The antibody Fv covered a surface of an MGS-like domain-containing protein from Nostocales made up of the N-terminal segment, a hydrophobic patch where helices meet strands, and a rim of polar residues. All structures and outcomes reported here came from a structural model and, although plausible, have not been checked by experiment.

Target sequence: MIAQKNIVLIAHESKKLELADFVNQHQEFFSQSLTVAWPSISEVLHQQAGIAISQQIPAATSGGYQTINSLVNSGNILAVIFLRDFLIPQPGQANEEALLRSCNINQVLLATNLPTAEAIVHYIKHLLEHQ

Starting Fv: VH: QVQLQQSGSELVRPGASVKLSCKASGYTFTDYLMHWVKQRPGQGLEWIGTINTGNGNAYYDEKFKNKATLTVDTSSSTAFMQLSSLTSEDSAVYFCTRTPILTEDYDAAPYWGQGTLVTVSA VL: QAVVTQESALTTSPGETVTLTCRSSTGAVGLVFTANWVQEKPDHFFTGLIGDTINRNPGVPARFSGSLIGHKAALTITGAQTEDESVYFCALQLLSVWVFGGGTKLTVL

A model of the two together, with the target as the first chain:
Amino acid sequence: MIAQKNIVLIAHESKKLELADFVNQHQEFFSQSLTVAWPSISEVLHQQAGIAISQQIPAATSGGYQTINSLVNSGNILAVIFLRDFLIPQPGQANEEALLRSCNINQVLLATNLPTAEAIVHYIKHLLEHQ
Amino acid sequence: QVQLQQSGSELVRPGASVKLSCKASGYTFTDYLMHWVKQRPGQGLEWIGTINTGNGNAYYDEKFKNKATLTVDTSSSTAFMQLSSLTSEDSAVYFCTRTPILTEDYDAAPYWGQGTLVTVSA
Amino acid sequence: QAVVTQESALTTSPGETVTLTCRSSTGAVGLVFTANWVQEKPDHFFTGLIGDTINRNPGVPARFSGSLIGHKAALTITGAQTEDESVYFCALQLLSVWVFGGGTKLTVL
Repeated sequence: MIAQKNIVLIAHESKKLELADFVNQHQEFFSQSLTVAWPSISEVLHQQAGIAISQQIPAATSGGYQTINSLVNSGNILAVIFLRDFLIPQPGQANEEALLRSCNINQVLLATNLPTAEAIVHYIKHLLEHQ
Repeated sequence: QVQLQQSGSELVRPGASVKLSCKASGYTFTDYLMHWVKQRPGQGLEWIGTINTGNGNAYYDEKFKNKATLTVDTSSSTAFMQLSSLTSEDSAVYFCTRTPILTEDYDAAPYWGQGTLVTVSA
Repeated sequence: QAVVTQESALTTSPGETVTLTCRSSTGAVGLVFTANWVQEKPDHFFTGLIGDTINRNPGVPARFSGSLIGHKAALTITGAQTEDESVYFCALQLLSVWVFGGGTKLTVL
């Protein structure tokens, strides 16, 4: 039997409340999922959506992106939901681009905005419910 | 050596509850998910649920959400499954098996408990 | 809920190559569903063989391999041995959800 694959839930700081609201709107789905997040996201998901993260990883500034890359490359990740703020310059943008590249190379589901995140969740729900 | 030692057979009456145990040894208990599986006589396998031993979160198949309750005691490295409101359809052998929560090394549940027979009889 | 379908029984001979298959009612194995193969020997002795569709557990003989064939998961035994006579279950996994197939009884004569 294989280790269950995880969903990465991360966001830029300006998007973390939007991420929490999205997760709360799909609370039943995410309560049935193994989830990975760094500390600032883990805190807001607990407070705003009542979700306990399955595995906490280091903060983005402390190797969080590298840890996610390692998990993606080792086959531990089903999907990455990374809500990005494209209007505000972000430190560490090269780390973000490396993560996006790893997702594409490993054919991991990837959302960087809410409409795409909705599509991923809807698709997975459909596969689990439709016989 | 990894071992999953399950509790002994149970003979119970309809409507009662039973609590089954799965004691782990030979590895770090909280690094692994514990899965519970049902096998009725002459039938295949059904996944009941999974518990994250590190944080206590449990995940259930829809059919078992109101039947099974998964818990852990990390101090004794033991996972538990309570079955409630027993009926004849709950008569089966119940197994535990583990998989990693997250790992650098792959581990596809090579180890299973020996099974616990539950017989529900009036 | 997805239905996982396996051959109910297959017969092979020592030294032959045999392939067991596993498909979902959705036809989506290899996209987001992963396949796992479990061997049941007599008296409820279960051993995980293959996970994540292709990954062999340490200690599993090299004659066992996992693959995708079209939209189905496949377990291939290259050079079957008499000790391979068992029931083989496929389990498809998505997130925390597992769905078992009915099992394939392999007879080696």

Binder residues carry H: or L: for the heavy or light chain, and target residues have no prefix. Numbering is sequential along each chain rather than by an antibody scheme. Each variant was compared with its parent, the best design at that point.

## Variant 1

In L:L31→I + L:S96→D, the original leucine grazed Y123, while the serine hydrogen-bonded to Q4 and the Q32 backbone. Predicted affinity was lower. No reliable pose emerged, but aspartate may have been a poor partner for a backbone carbonyl.

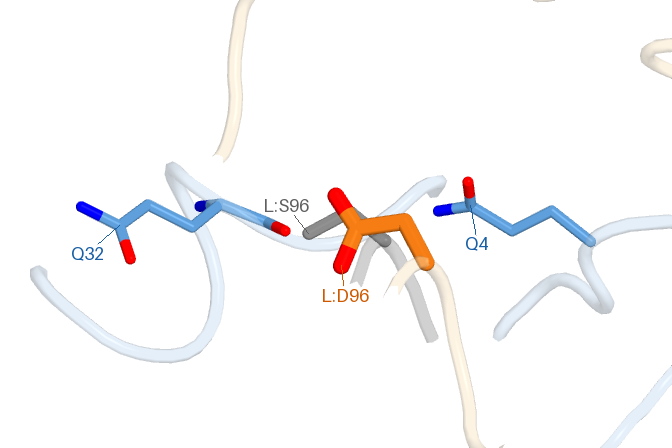
L:S96→D near Q4 and Q32, with the old side chain gray, the new one orange and target residues blue. The close-ups each come from a single predicted structure, whose polar contacts are dashed; the text goes by what most predictions agree on, which may be fewer bonds.

## Variant 2

H:A108→G + L:V97→I changed an alanine that packed and hydrogen-bonded with M1, and a valine against L128. The calculation disfavored the pair. Isoleucine kept the L128 contact, but glycine hardly reached M1, perhaps because a more flexible loop held the backbone bond poorly.

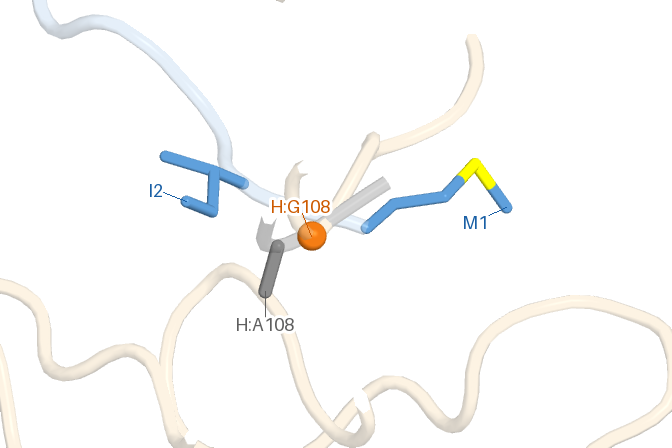
H:A108→G beside M1 and I2.

## Variant 3

L:Q93→R + L:L95→I altered CDR-L3, where glutamine lay against Q4 and leucine sat among I7, F29, S33, L78 and I124. Computed binding went down. The pose shifted and arginine added K5, but isoleucine retained only L78, suggesting that its branching fitted this pocket badly.

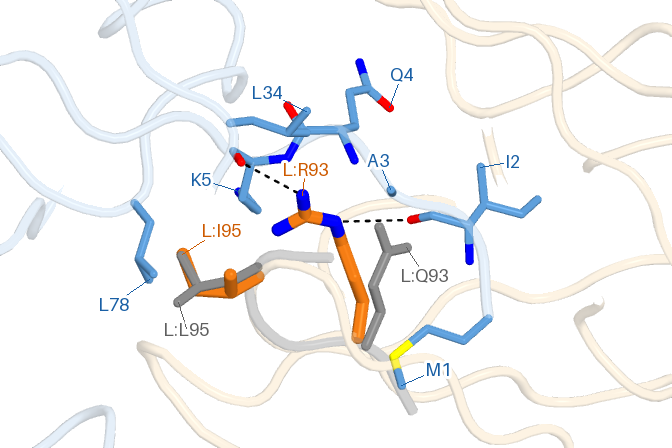
L:Q93→R + L:L95→I with Q4, K5, L34 and L78.

## Variant 4

H:T99→M + H:D107→T replaced a CDR-H3 threonine resting on I2 and an aspartate skimming M1 and I2. This was predicted to weaken binding. Methionine lay against A3 and Q4 instead, and L:L95 lost S33 and I124, so the longer side chain may have disturbed the fit elsewhere.

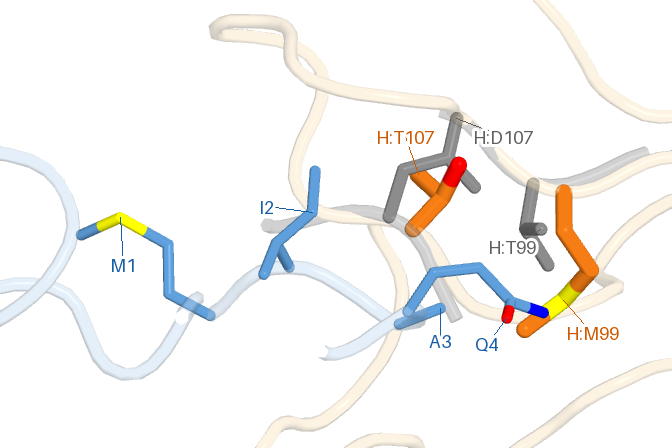
H:T99→M + H:D107→T along target residues M1 to Q4.

## Variant 5

H:L102→F + L:L95→F enlarged two leucines, the first touching Q55, L71 and N76 and the second occupying the hydrophobic pocket. Predicted affinity was far lower, and the complex could not be modelled reliably. Either ring may have been too bulky for its site.

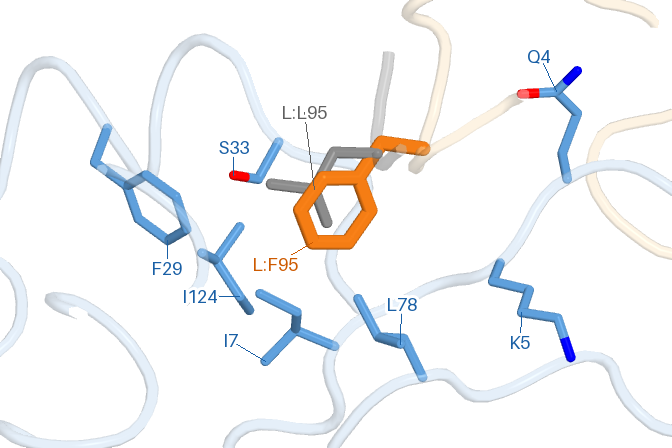
L:L95→F among I7, F29, S33, L78 and I124.

## Variant 6

L:V32→W replaced a CDR-L1 valine contacting L78, L109 and Y123. It was predicted to be tolerated without gain, and the parent was retained. Tryptophan exchanged L78 for L127, while L:F33 lost L127 and L:L95 lost some pocket contacts, so gains and losses plausibly cancelled.

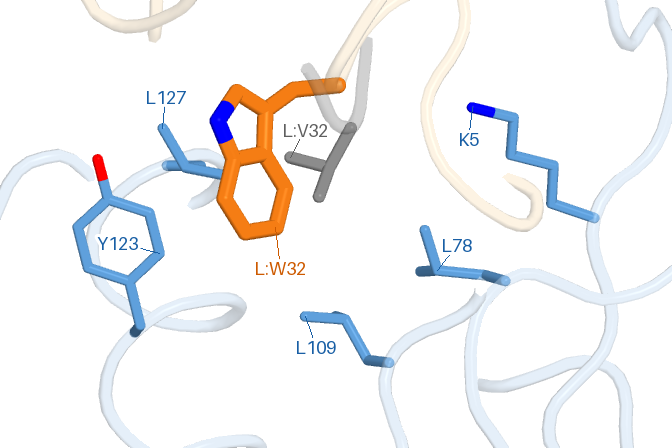
L:V32→W with L78, L109, Y123 and L127.

## Variant 7

H:Y59→F + L:D52→N changed a tyrosine that touched Q32 and L34 and hydrogen-bonded to S54, and an aspartate salt-bridged to K5. Computed binding was essentially unchanged, and neither mutation was kept. Both polar links disappeared, though phenylalanine packing across Q32, S33 and L34 may have compensated.

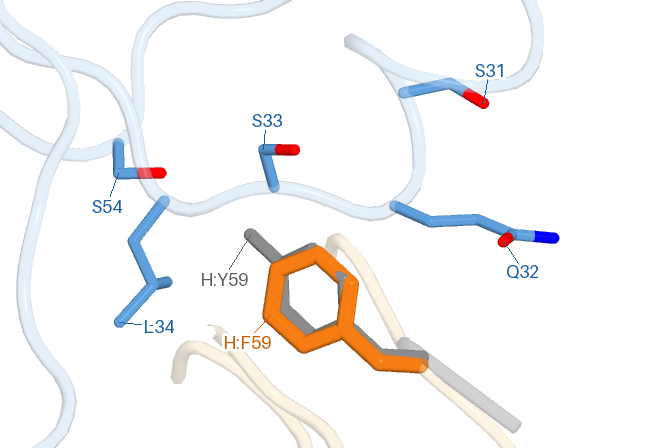
H:Y59→F near Q32, S33, L34 and S54.

## Variant 8

L:D52→Y + L:W98→Y put tyrosines in place of the K5 partner and a tryptophan lying against M1. The calculation strongly disfavored this. With no dependable pose, the cause remained unclear, although crowding near the target's N-terminus was possible.

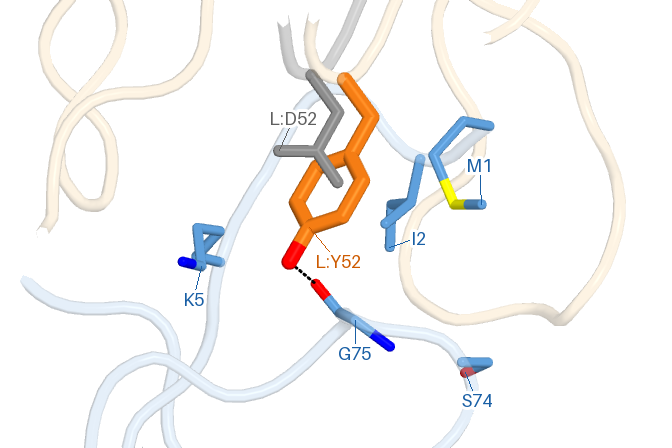
L:D52→Y near M1, I2, K5 and G75.

## Variant 9

L:L95→E alone changed the leucine surrounded by I7, F29, S33, L78 and I124. It was predicted to be severely damaging, and the binder could not be placed with confidence. The likely reason was the cost of burying a charge among mostly nonpolar side chains.

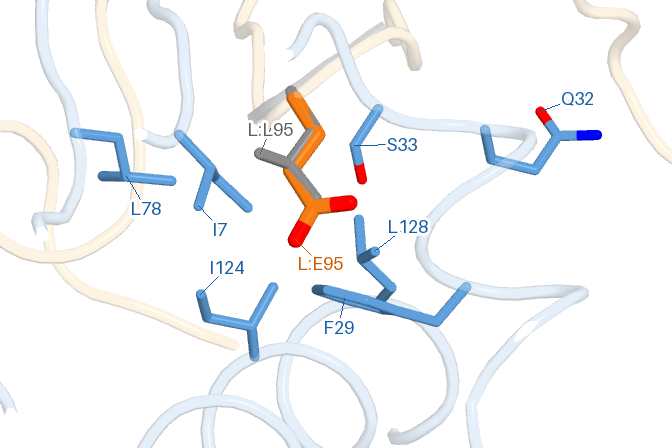
L:L95→E overlaid on the parent's pose, with I7, F29, L78 and I124.

## Variant 10

H:H35→T + L:A28→I involved residues in glancing contact with Q4 and L127, respectively. Computed binding fell. Neither replacement touched the target consistently, and the K5 salt bridge was lost while other contacts formed, pointing to an indirect effect.

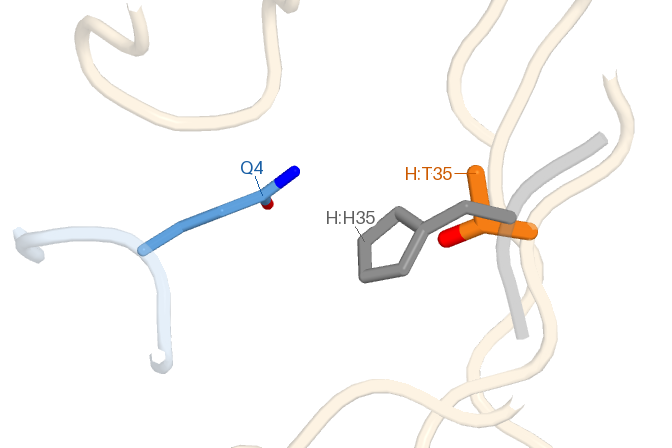
H:H35→T beside Q4.

## Variant 11

L:D52→I + L:W98→L made aliphatic residues of the aspartate paired with K5 and the tryptophan on M1. Predicted affinity was higher, and this variant replaced the starting design as parent. In a shifted pose, isoleucine lay along I2, A3 and Q4, while leucine had no persistent contact. New hydrogen bonds joined H:N52 to S54, H:N55 to A52 and H:I101 to N6. Removing the bulky tryptophan may have allowed this resettling, although neither mutation was tested alone.

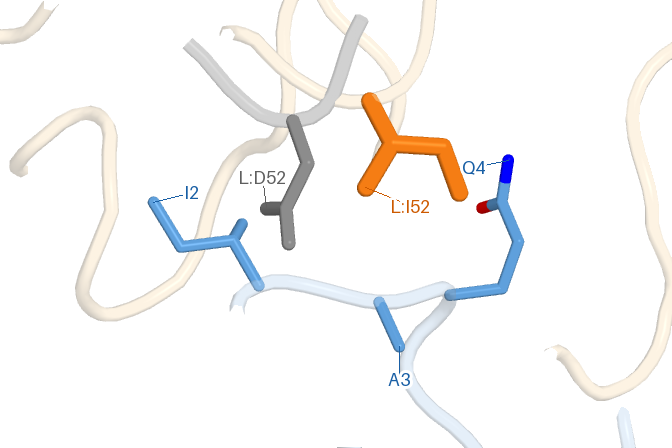
L:D52→I with I2, A3 and Q4, the earlier binder superimposed on the new pose.

## Variant 12

H:N55→L + L:L94→Y replaced the asparagine bonded to the A52 backbone and a leucine against L78, L127 and L128. The pair was predicted to weaken binding. Tyrosine reached S33 and I124 but left L78 and L127, and the new leucine merely packed against A52. Losing the CDR-H2 hydrogen bonds to A52 and S54 probably contributed.

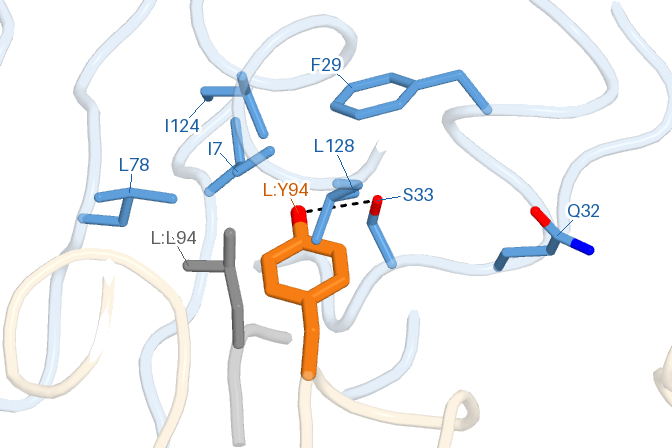
L:L94→Y with S33, L78, I124 and L128.

## Variant 13

In H:L102→I + H:Y106→S, the leucine had touched Q55, L71 and N76, whereas the tyrosine had no regular target partner. Computed binding went up, and both mutations were carried forward. Isoleucine rested on L71, serine stayed out of contact, and H:T103 gained contacts with A3 and Q4. A subtle reshaping of CDR-H3 may have been responsible.

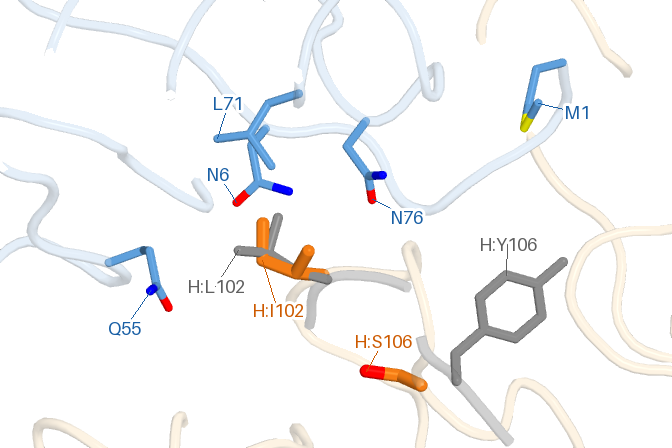
H:L102→I + H:Y106→S with Q55, L71 and N76.

## Variant 14

L:I52→D restored the original aspartate where isoleucine had been touching I2 and A3. The calculation favored the reversion, which became the parent. Aspartate kept A3 and regained the K5 salt bridge, and new backbone hydrogen bonds linked H:P100 to K5 and L:L31 to Q4. Charge pairing apparently suited this site better, suggesting that the gain in variant 11 owed more to L:W98→L.

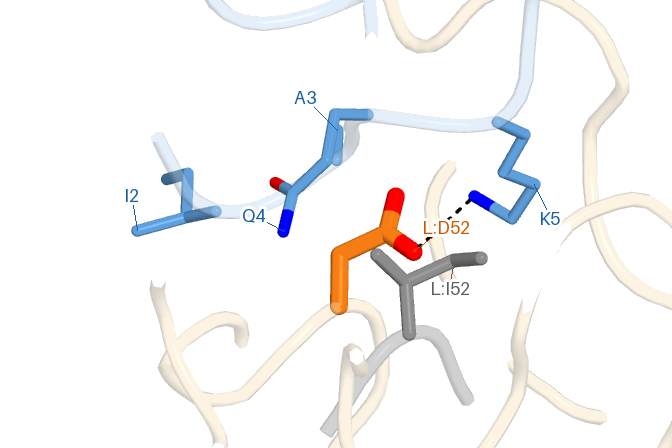
L:I52→D alongside I2, A3, Q4 and K5.

## Variant 15

H:N57→S + L:L31→S shortened an asparagine bonded to the S31 backbone and a leucine whose own backbone bonded to Q4. Predicted affinity was lower. Both hydrogen bonds vanished, and L:V32 lost L78 and Y123. The serines may have offered too little reach or loop support.

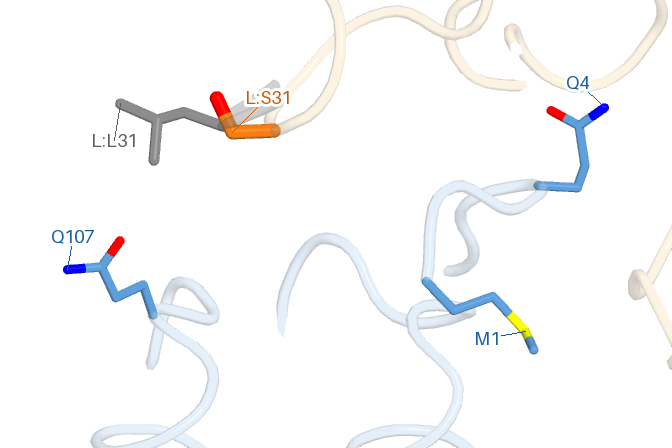
L:L31→S near M1, Q4 and Q107.

## Variant 16

H:L33→S + L:G27→R changed a leucine lying on L34 and a glycine just brushing L127. Computed binding dropped sharply, leaving no trustworthy pose. Lost hydrophobic packing or a poorly accommodated arginine in CDR-L1 could each explain this.

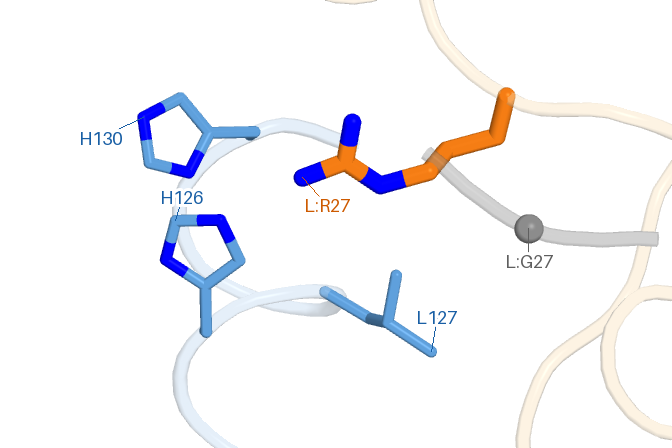
L:G27→R near H126, L127 and H130.

## Variant 17

H:Y59→S + L:L31→F replaced a tyrosine against Q32 and the leucine backbone-bonded to Q4. The combination was predicted to be advantageous and was kept. Both new residues preserved those interactions, and the H:P100 bond to K5 was lost, so the contacts did not explain the gain.

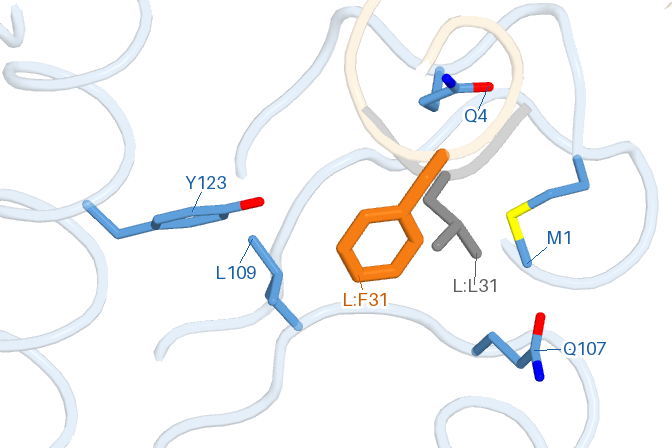
L:L31→F with Q4, Q107, L109 and Y123.

## Final design and target preferences

Variant 17 was the best overall, with far higher predicted affinity than the start and a confidently modelled interface. It carried H:Y59→S + H:L102→I + H:Y106→S + L:L31→F + L:W98→L.

Final Fv: VH: QVQLQQSGSELVRPGASVKLSCKASGYTFTDYLMHWVKQRPGQGLEWIGTINTGNGNASYDEKFKNKATLTVDTSSSTAFMQLSSLTSEDSAVYFCTRTPIITEDSDAAPYWGQGTLVTVSA VL: QAVVTQESALTTSPGETVTLTCRSSTGAVGFVFTANWVQEKPDHFFTGLIGDTINRNPGVPARFSGSLIGHKAALTITGAQTEDESVYFCALQLLSVLVFGGGTKLTVL

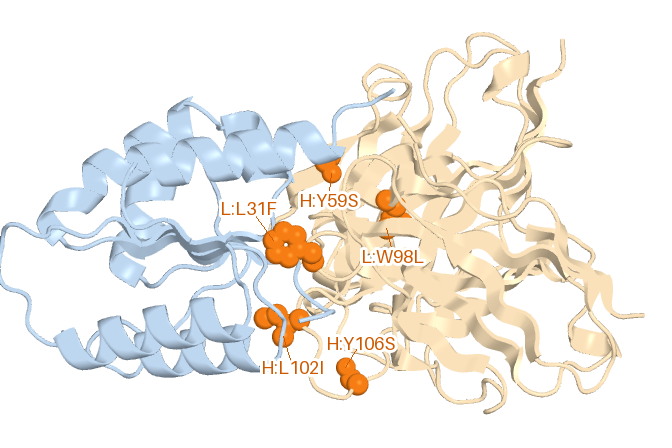
The final complex, with the target pale blue, the binder pale orange and side chains that differ from the start as orange spheres.

The predictions favored a nonpolar center, with leucine at L:95 in the pocket of I7, F29, L78 and I124, and with L:L94, L:V97 and L:V32 covering the neighboring helix from Y123 to L128. Near the target's N-terminus they preferred aspartate to isoleucine at L:52, opposite K5. The rim was held by aliphatic packing from H:L33 on L34 and H:I102 on L71, hydrogen bonds from CDR-H2 asparagines, L:S96 and loop backbones, and a salt bridge from H:K65 to E28. Leucine at L:98, phenylalanine at L:31, isoleucine at H:102 and serines at H:59 and H:106 were favored, each as part of a pair.

The clearest thing to avoid, according to the calculation, was a negative charge at L:95. Paired mutations also argued, less directly, against aromatic or β-branched residues there, glycine at H:108, and the removal of the CDR-H2 asparagines or H:L33.